Client: The site includes the very last residue of the target, an isoleucine that carries the chain's terminal carboxylate. The target is the archaeoflavoprotein AfpA from the Asgard group, possibly just one domain of it: MALKICWGITGAGDYLLETFNVMKEVKQKFNAKITVIISEQGVFVLKWYKMLDDIKTEFEDVRIEKGPNIPFIVGPLQTGAYKFFFVSPLSGNSTAKAAYGIADSLITNAIAQTMKGGIPVYVYPVDQKAGEFTTILPDGKKLNLKSRKLDLEIVEKLRKMEGIFILSHPNEIIKVVEELI

My starting antibody Fv is: VH: DVQLQESGPSLVKPSQTLSLTCSVTGDDVRRTKGSWIRKFPGNRLEYMGYVFLPRNPHYNPSLKSRISITRDTSKNQYYLDLNSVTTEDTATYYCANRGGKYWGQGTLVTVSA VL: DIVLTQSPATLSVTPGNSVSLSCRASQSIGKLLHWYQQKSHESPRLLIKFATTLLSGIPSRFSGSGSGTDFTLSINSVETEDFGMYFCQQKSSLPLTFGGGTKLEIK

Co-folded model of the target and the binder:
């Protein structure tokens, strides 16, 4: 029986190519069957990077959120039909929704319902770097960029949730699969 | 440095429950799959099962409802309980993690009247 | 359950010679096979993960090959410390299972 993995893509470009390359390697090395689920904003980003066709060519099972039509995936995720659920990249918006239990999209609902099923979710939040920057204006005044401090706080909230595992880099996906299959 | 160490009784009477502890240092049971493996006389290895987050462990069907594998994250330990033992459960018991990269030293448990 | 059949059961070799140990799976497991060494009174030691990947610290005279149902552990120029039991383990399907082992002994 083949190893089944679900890969979620949200609307961020950070490490998108790296994650794609890692997921190809996982498919080949482990003979894995990978279902790709893509948020509406994820589709936009993939088209902008000209990667949507590459994903559809490489992976047989690609499911796309399109307005009110949300692909069926939650039942299989929640019951453990997939051995792993990776979400990379996880956009800042989706990170915030996940941390605060807002499940109004394909990916955020998939995260929430998988966690309710007691199934671990592995995420790569794009805004996890220590990025509290103070910018000094030409007149000497400091500008504190609160959105970056807030982003770090939100990631930390998500890190503390049971069943959520933060990836520091998409290359960790290989190690997770190797150690947990 | 990751180290695992099994502890528990070396002698258990038939029909009793065999209870073993795996103490882990240098690693975190919250982030690792803790496995139990036993080696019978005659060098046969049997994978008994594992525990990992979430709280639903997997057990070898051959052990059915006799086995329980649990963990305590505050003590950083894994546990094995095997109910209703018989002499056929005499074996060396190992805990392991990280896909088999780290093993405890093993503990011989004899089931004898 | 996936059955792993290791052959031969015992392999006698003179140090310096090369050997190959066989593990055959009852169904395809891709490359999801580990090789362990176990010496007397020691715990199993993982040598090869996922059929071909040598763990750090394992001598380069050890190598693994195979995919699907047929797997081989090779030891080039056997040294005296290599004698002991060798087990394969599949990671493709639960329950995880081990082969019956090959005893490598001095000829």

How does it sit?

Consultant: All structures and binding outcomes here are predictions, with no affinity measurements behind them. H: and L: mark the antibody's heavy and light chains, target residues have no prefix, and numbering is sequential along each chain.

H:K33 and L:K91 hydrogen-bond to the backbone of that isoleucine, I181. Just before it, helical E178 and E179 form salt bridges with L:K49 and H:R98. Each design is compared with the template, meaning the best so far.

Client: What does H:G34L/F52L do?

Consultant: H:G34 in CDR-H1 has no steady target contact, while H:F52 in CDR-H2 rests on P120 and L180. The design ranks far higher and becomes the template. H:L52 lies against P120 and F165, neighbouring H:L53 gains G163, and H:L34 stays clear of the target. Leucine may fit this nonpolar patch better, or H:L34 may help internally; the two effects cannot be separated.

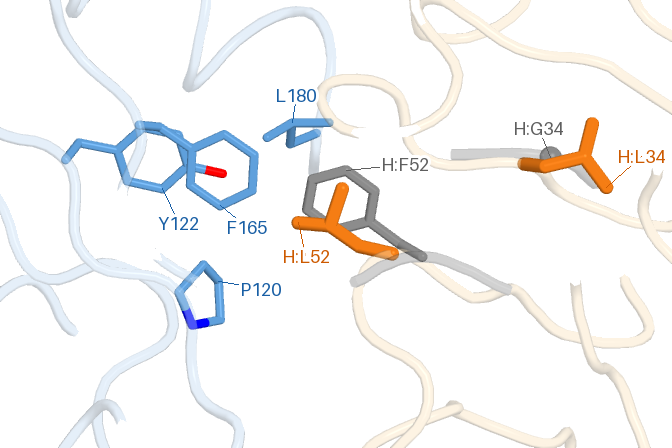
H:F52L/G34L near P120, Y122, F165 and L180, with old side chains gray, new ones orange and target residues blue. Each close-up shows one of several predicted models, with close polar atoms joined by dashes; some don't hold up in repeat predictions, and the text doesn't count them.

Client: And L:L32Y, in CDR-L1?

Consultant: The leucine touches F30, on a target helix. With tyrosine, the design is expected to be a weaker binder. It hydrogen-bonds to the F30 backbone and reaches I181, so the contacts alone don't explain the drop. The ring may be too bulky.

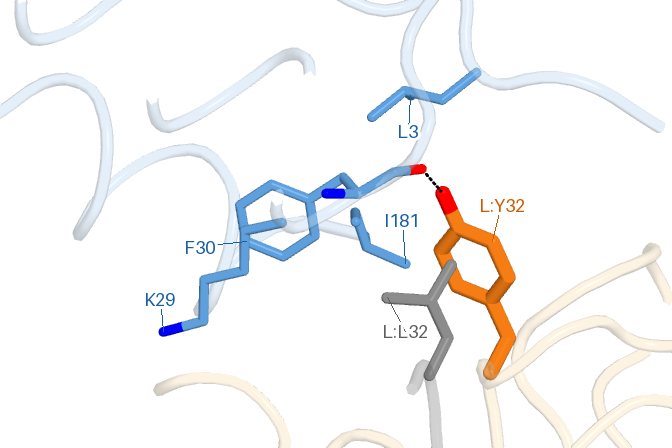
L:L32Y beside the target's L3, K29, F30 and I181.

Client: What about H:R31L?

Consultant: This CDR-H1 arginine lies on F165 and hydrogen-bonds to the backbone of I166, both strand residues. The design ranks lower. Leucine keeps the F165 contact, but its side chain cannot donate a hydrogen bond, which probably accounts for the loss.

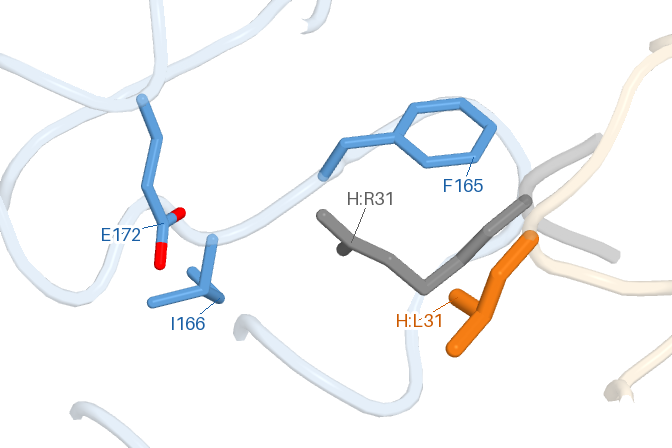
H:R31L with F165, I166 and E172.

Client: How does L:L32P fare?

Consultant: It replaces the leucine against F30, and a much weaker binder is expected. No reliable pose emerges. Proline has less reach and constrains the backbone, so it may disturb CDR-L1.

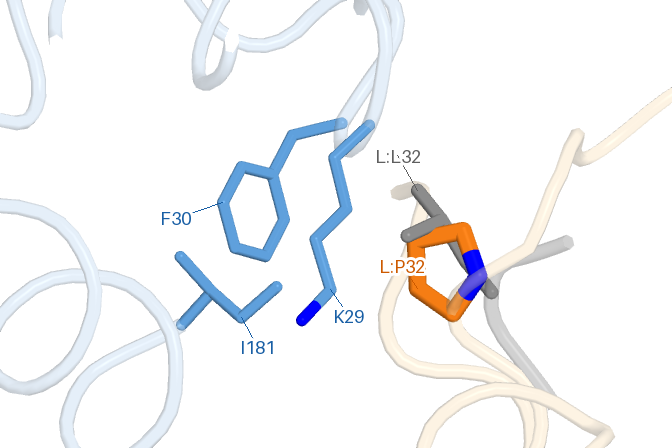
L:L32P near K29, F30 and I181.

Client: And L:K91V, in CDR-L3?

Consultant: The lysine both leans on I181 and hydrogen-bonds to its backbone. Valine ranks far lower, with no dependable placement on the target. A long, positive side chain plausibly suits the negative chain end, and valine offers neither length nor charge.

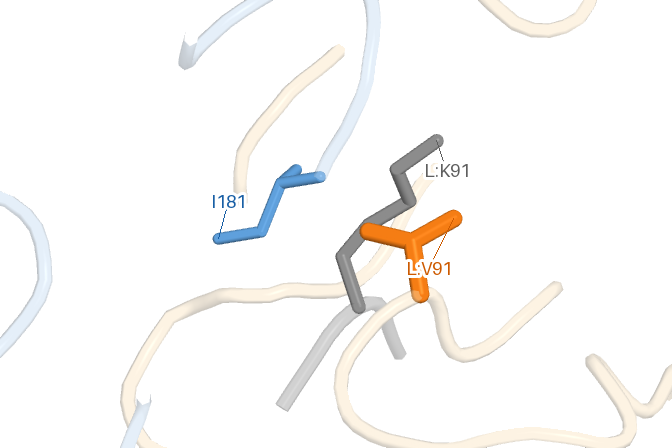
L:K91V next to I181.

Client: What happens with H:N56D/R98N?

Consultant: H:N56 in CDR-H2 hydrogen-bonds to the backbone of loop residues G117 and G118, and H:R98 in CDR-H3 is salt-bridged to E179. The pair is expected to make a far weaker binder, and its pose is uncertain. Aspartate lacks asparagine's donor group, and asparagine cannot form a salt bridge. Either edit could be responsible.

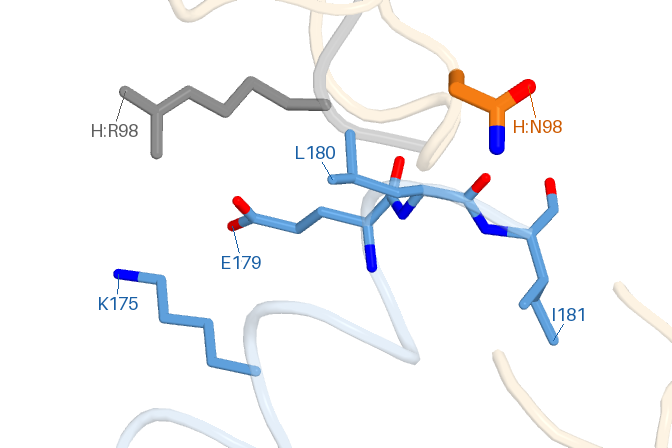
H:R98N laid onto the template's pose, with K175, E179, L180 and I181.

Client: How about H:L53F with L:S92N?

Consultant: H:L53 nestles against P120, G163 and F165, while L:S92 only grazes M1. This design ranks lower. The phenylalanine keeps F165 but trades P120 and G163 for E162, as H:L52 picks up L180 and H:P54 picks up G118. L:N92 still just brushes M1. The ring may shift CDR-H2, though the light-chain edit could contribute.

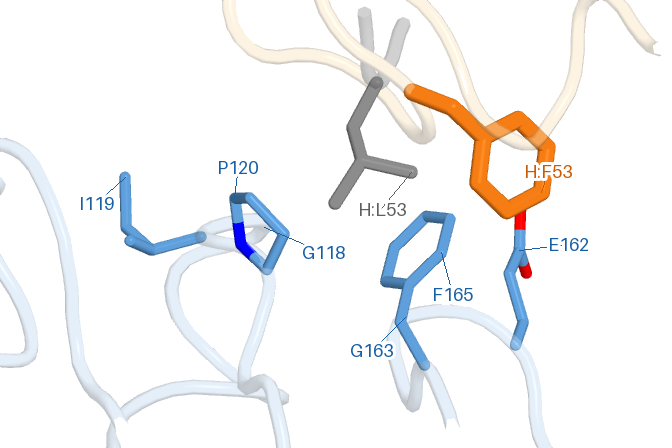
H:L53F among G118, I119, P120, E162, G163 and F165.

Client: Suppose H:R31K is combined with L:L32Y?

Consultant: The arginine engages F165 and the I166 backbone, and the leucine engages F30. Together the edits rank far lower. The tyrosine makes the same contacts as before, but H:K31 hardly reaches F165 and misses I166, and L:K91 loses its hydrogen bond. Since L:L32Y alone costs less, lysine seems to add to the penalty: positive charge apparently cannot stand in for arginine's shape.

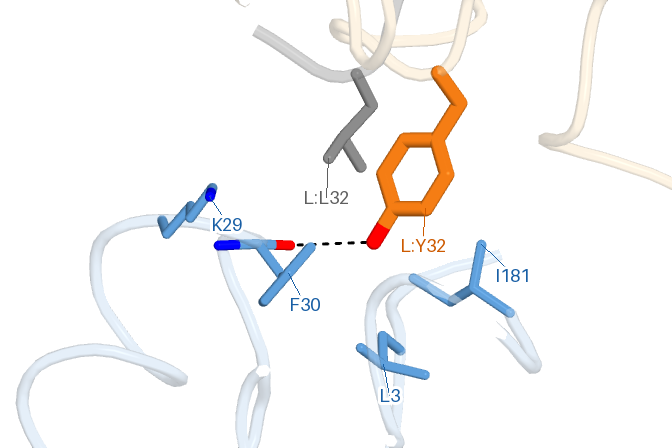
L:L32Y in the double variant, with the target's L3, K29, F30 and I181.

Client: What does H:L53Y do?

Consultant: It removes the leucine that touches P120, G163 and F165, and the result is expected to be a weaker binder. Like phenylalanine, tyrosine settles on E162 and F165. H:L52 gains L180, and H:P54 gains G118 and P120. Both rings rearrange the contacts similarly, suggesting that compact leucine fits this spot better.

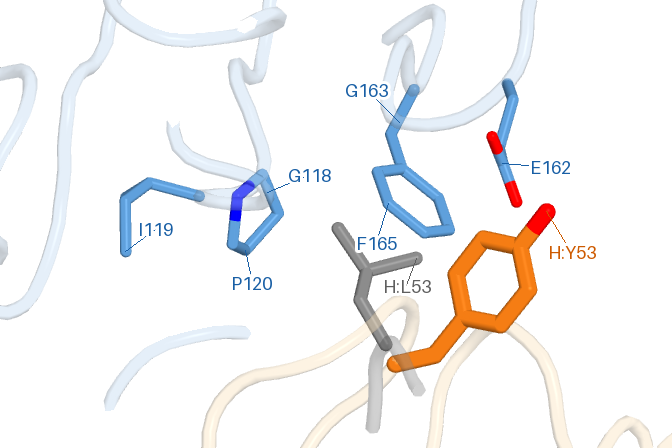
H:L53Y with G118, I119, P120, E162, G163 and F165.

Client: And H:P54K with L:L32I?

Consultant: H:P54 skims E162, and L:L32 sits on F30. The design ranks much lower and cannot be placed with confidence. Losing proline may loosen CDR-H2, or isoleucine's branching near the backbone may fit poorly; the blame cannot be assigned.

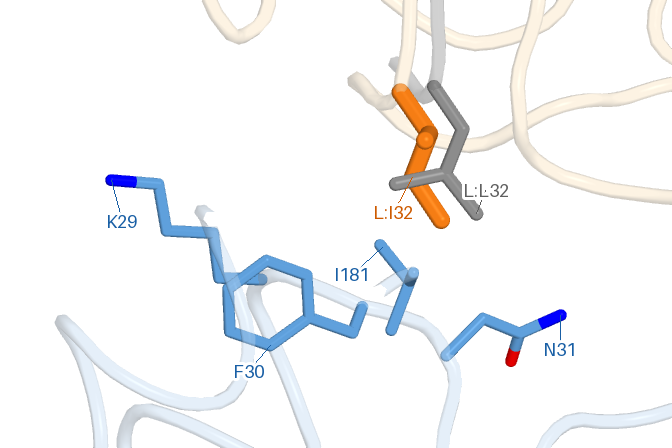
L:L32I near K29, F30, N31 and I181.

Client: Where does L:L32F land?

Consultant: Again the edit replaces the leucine on F30, and it ranks lower. Phenylalanine contacts both F30 and I181. Because it falls short as tyrosine does, the ring is a likelier problem than the hydroxyl.

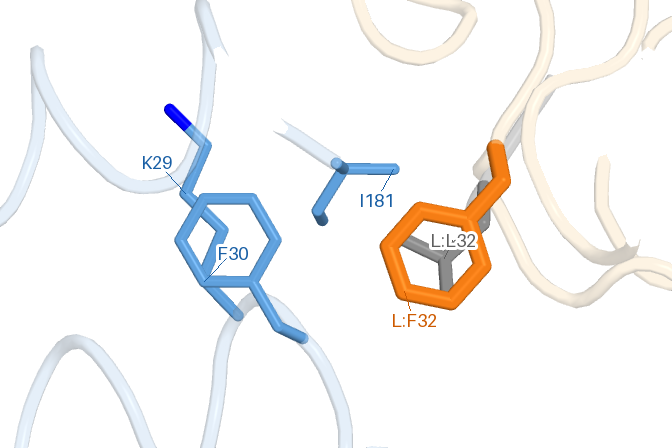
L:L32F beside K29, F30 and I181.

Client: What about H:R55K with L:S92V?

Consultant: H:R55 in CDR-H2 hydrogen-bonds to the backbone of K116, at a helix end, and lies over G118. L:S92 has only its faint contact with M1. A far weaker binder is expected. H:K55 scarcely touches K116, L:V92 remains marginal, and L:L32 comes off F30. Arginine's flat, multi-donor tip may suit that backbone better, but the edit is not isolated.

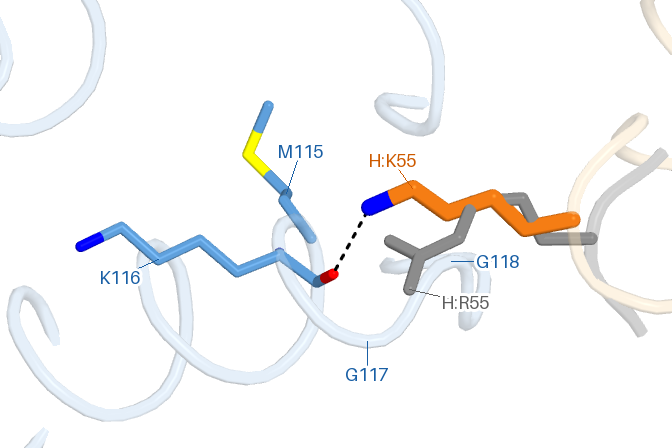
H:R55K with M115, K116, G117 and G118.

Client: And L:L96H?

Consultant: This CDR-L3 leucine makes only glancing contact with I181. Histidine ranks higher, so the design becomes the template. Its contact is just as slight, and L:K91 loses its hydrogen bond to I181, so the contacts don't explain the gain. That particular bond is apparently dispensable here.

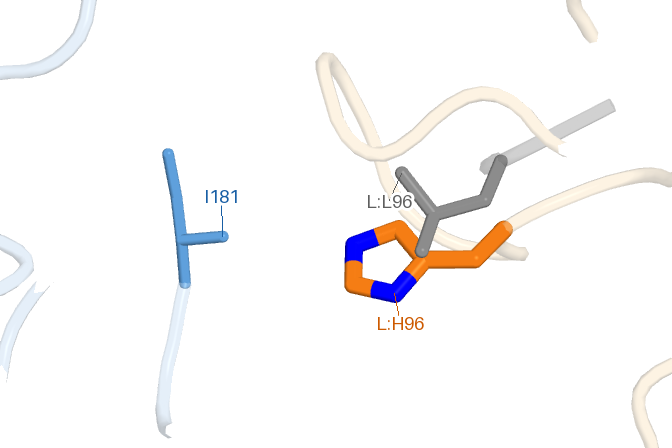
L:L96H next to I181.

Client: What comes of H:Y50L/R55L?

Consultant: In CDR-H2, H:Y50 hydrogen-bonds to K83, and H:R55 to the K116 backbone. The design ranks far lower, without a trustworthy pose. Neither leucine side chain can hydrogen-bond, which is a plausible cause, though their shares are unknown.

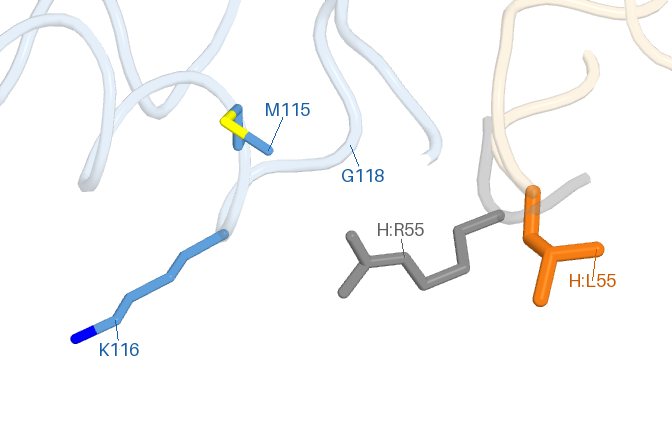
H:R55L near M115, K116 and G118.

Client: How does H:N56Y/P57K compare?

Consultant: H:N56 hydrogen-bonds to the G117 and G118 backbone, while H:P57 makes no lasting target contact. This is expected to be a much stronger binder, and it becomes the template. H:Y56 lies against I119 and P120, and H:K57 remains out of contact. Covering this nonpolar loop may be worth more than the lost hydrogen bonds, although replacing proline could also help CDR-H2 settle.

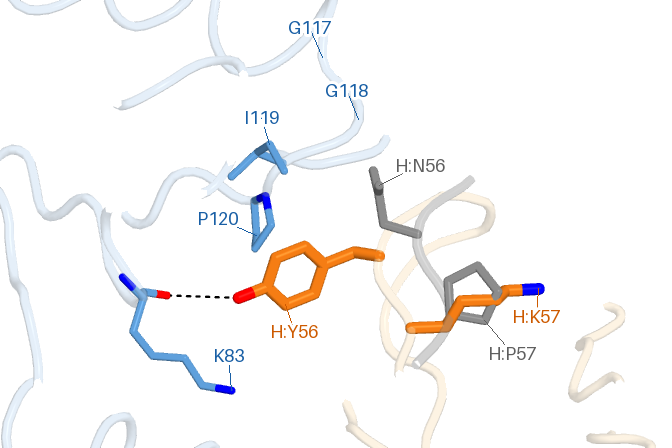
H:N56Y/P57K with K83, G117, G118, I119 and P120.

Client: And L:F50S, in CDR-L2?

Consultant: The phenylalanine spans F30, E178 and I181. With serine, the design ranks lower. Serine only brushes K29 and E178, and H:R55 leaves G118, although H:R31 gains a hydrogen bond to the R159 backbone. Serine is probably too small and polar to cover the patch between F30 and I181.

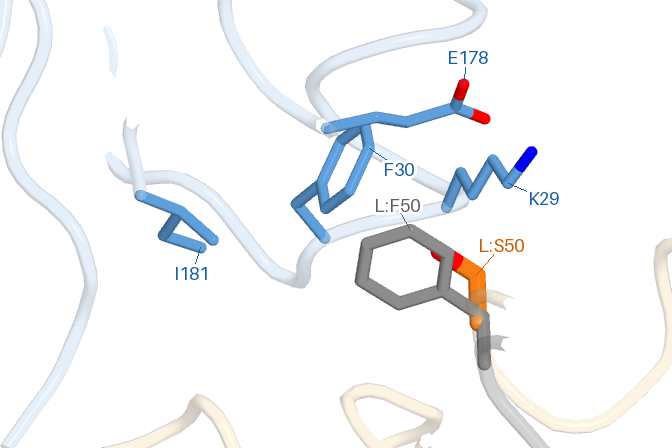
L:F50S beside K29, F30, E178 and I181.

Client: Which design is best overall?

Consultant: The one carrying H:G34L/F52L/N56Y/P57K and L:L96H. It ranks far higher than the start, and its interface is predicted with confidence. Its sequence is: VH: DVQLQESGPSLVKPSQTLSLTCSVTGDDVRRTKLSWIRKFPGNRLEYMGYVLLPRYKHYNPSLKSRISITRDTSKNQYYLDLNSVTTEDTATYYCANRGGKYWGQGTLVTVSA VL: DIVLTQSPATLSVTPGNSVSLSCRASQSIGKLLHWYQQKSHESPRLLIKFATTLLSGIPSRFSGSGSGTDFTLSINSVETEDFGMYFCQQKSSLPHTFGGGTKLEIK

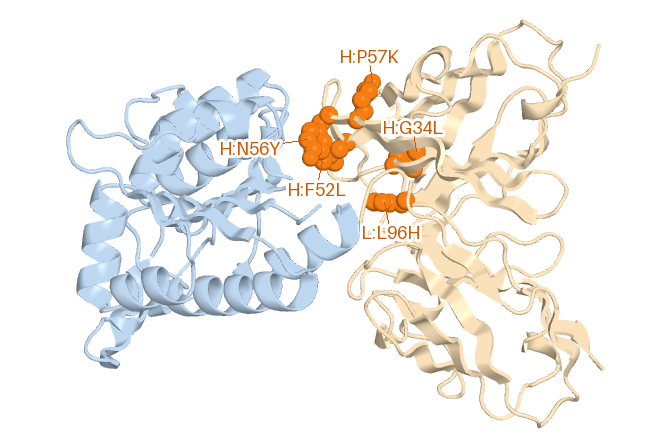
The whole final complex, with the target pale blue, the binder pale orange and side chains that differ from the start as orange spheres.

Client: So what does this target want from a binder?

Consultant: The predictions favor nonpolar cover over I119, P120 and F165, from leucines at H:52 and H:53 and tyrosine at H:56, though H:L52 and H:Y56 each arrive with a partner edit. On F30 and I181, they favor leucine at L:32 and phenylalanine at L:50.

Long, positive side chains supply much of the rest: H:K33 and L:K91 at the chain end, H:R98 at E179, H:R55 at the K116 backbone, and framework residues L:K49 at E178 and H:R71 at E162. Of these, only L:K91 is edited in isolation. Arginine is also preferred at H:31, and histidine at L:96.

The predictions argue against rings at H:53 or L:32, proline at L:32, and shortening L:F50 or L:K91. Designs that swap the arginines at H:31 or H:55 rank lower too, even when lysine preserves the charge.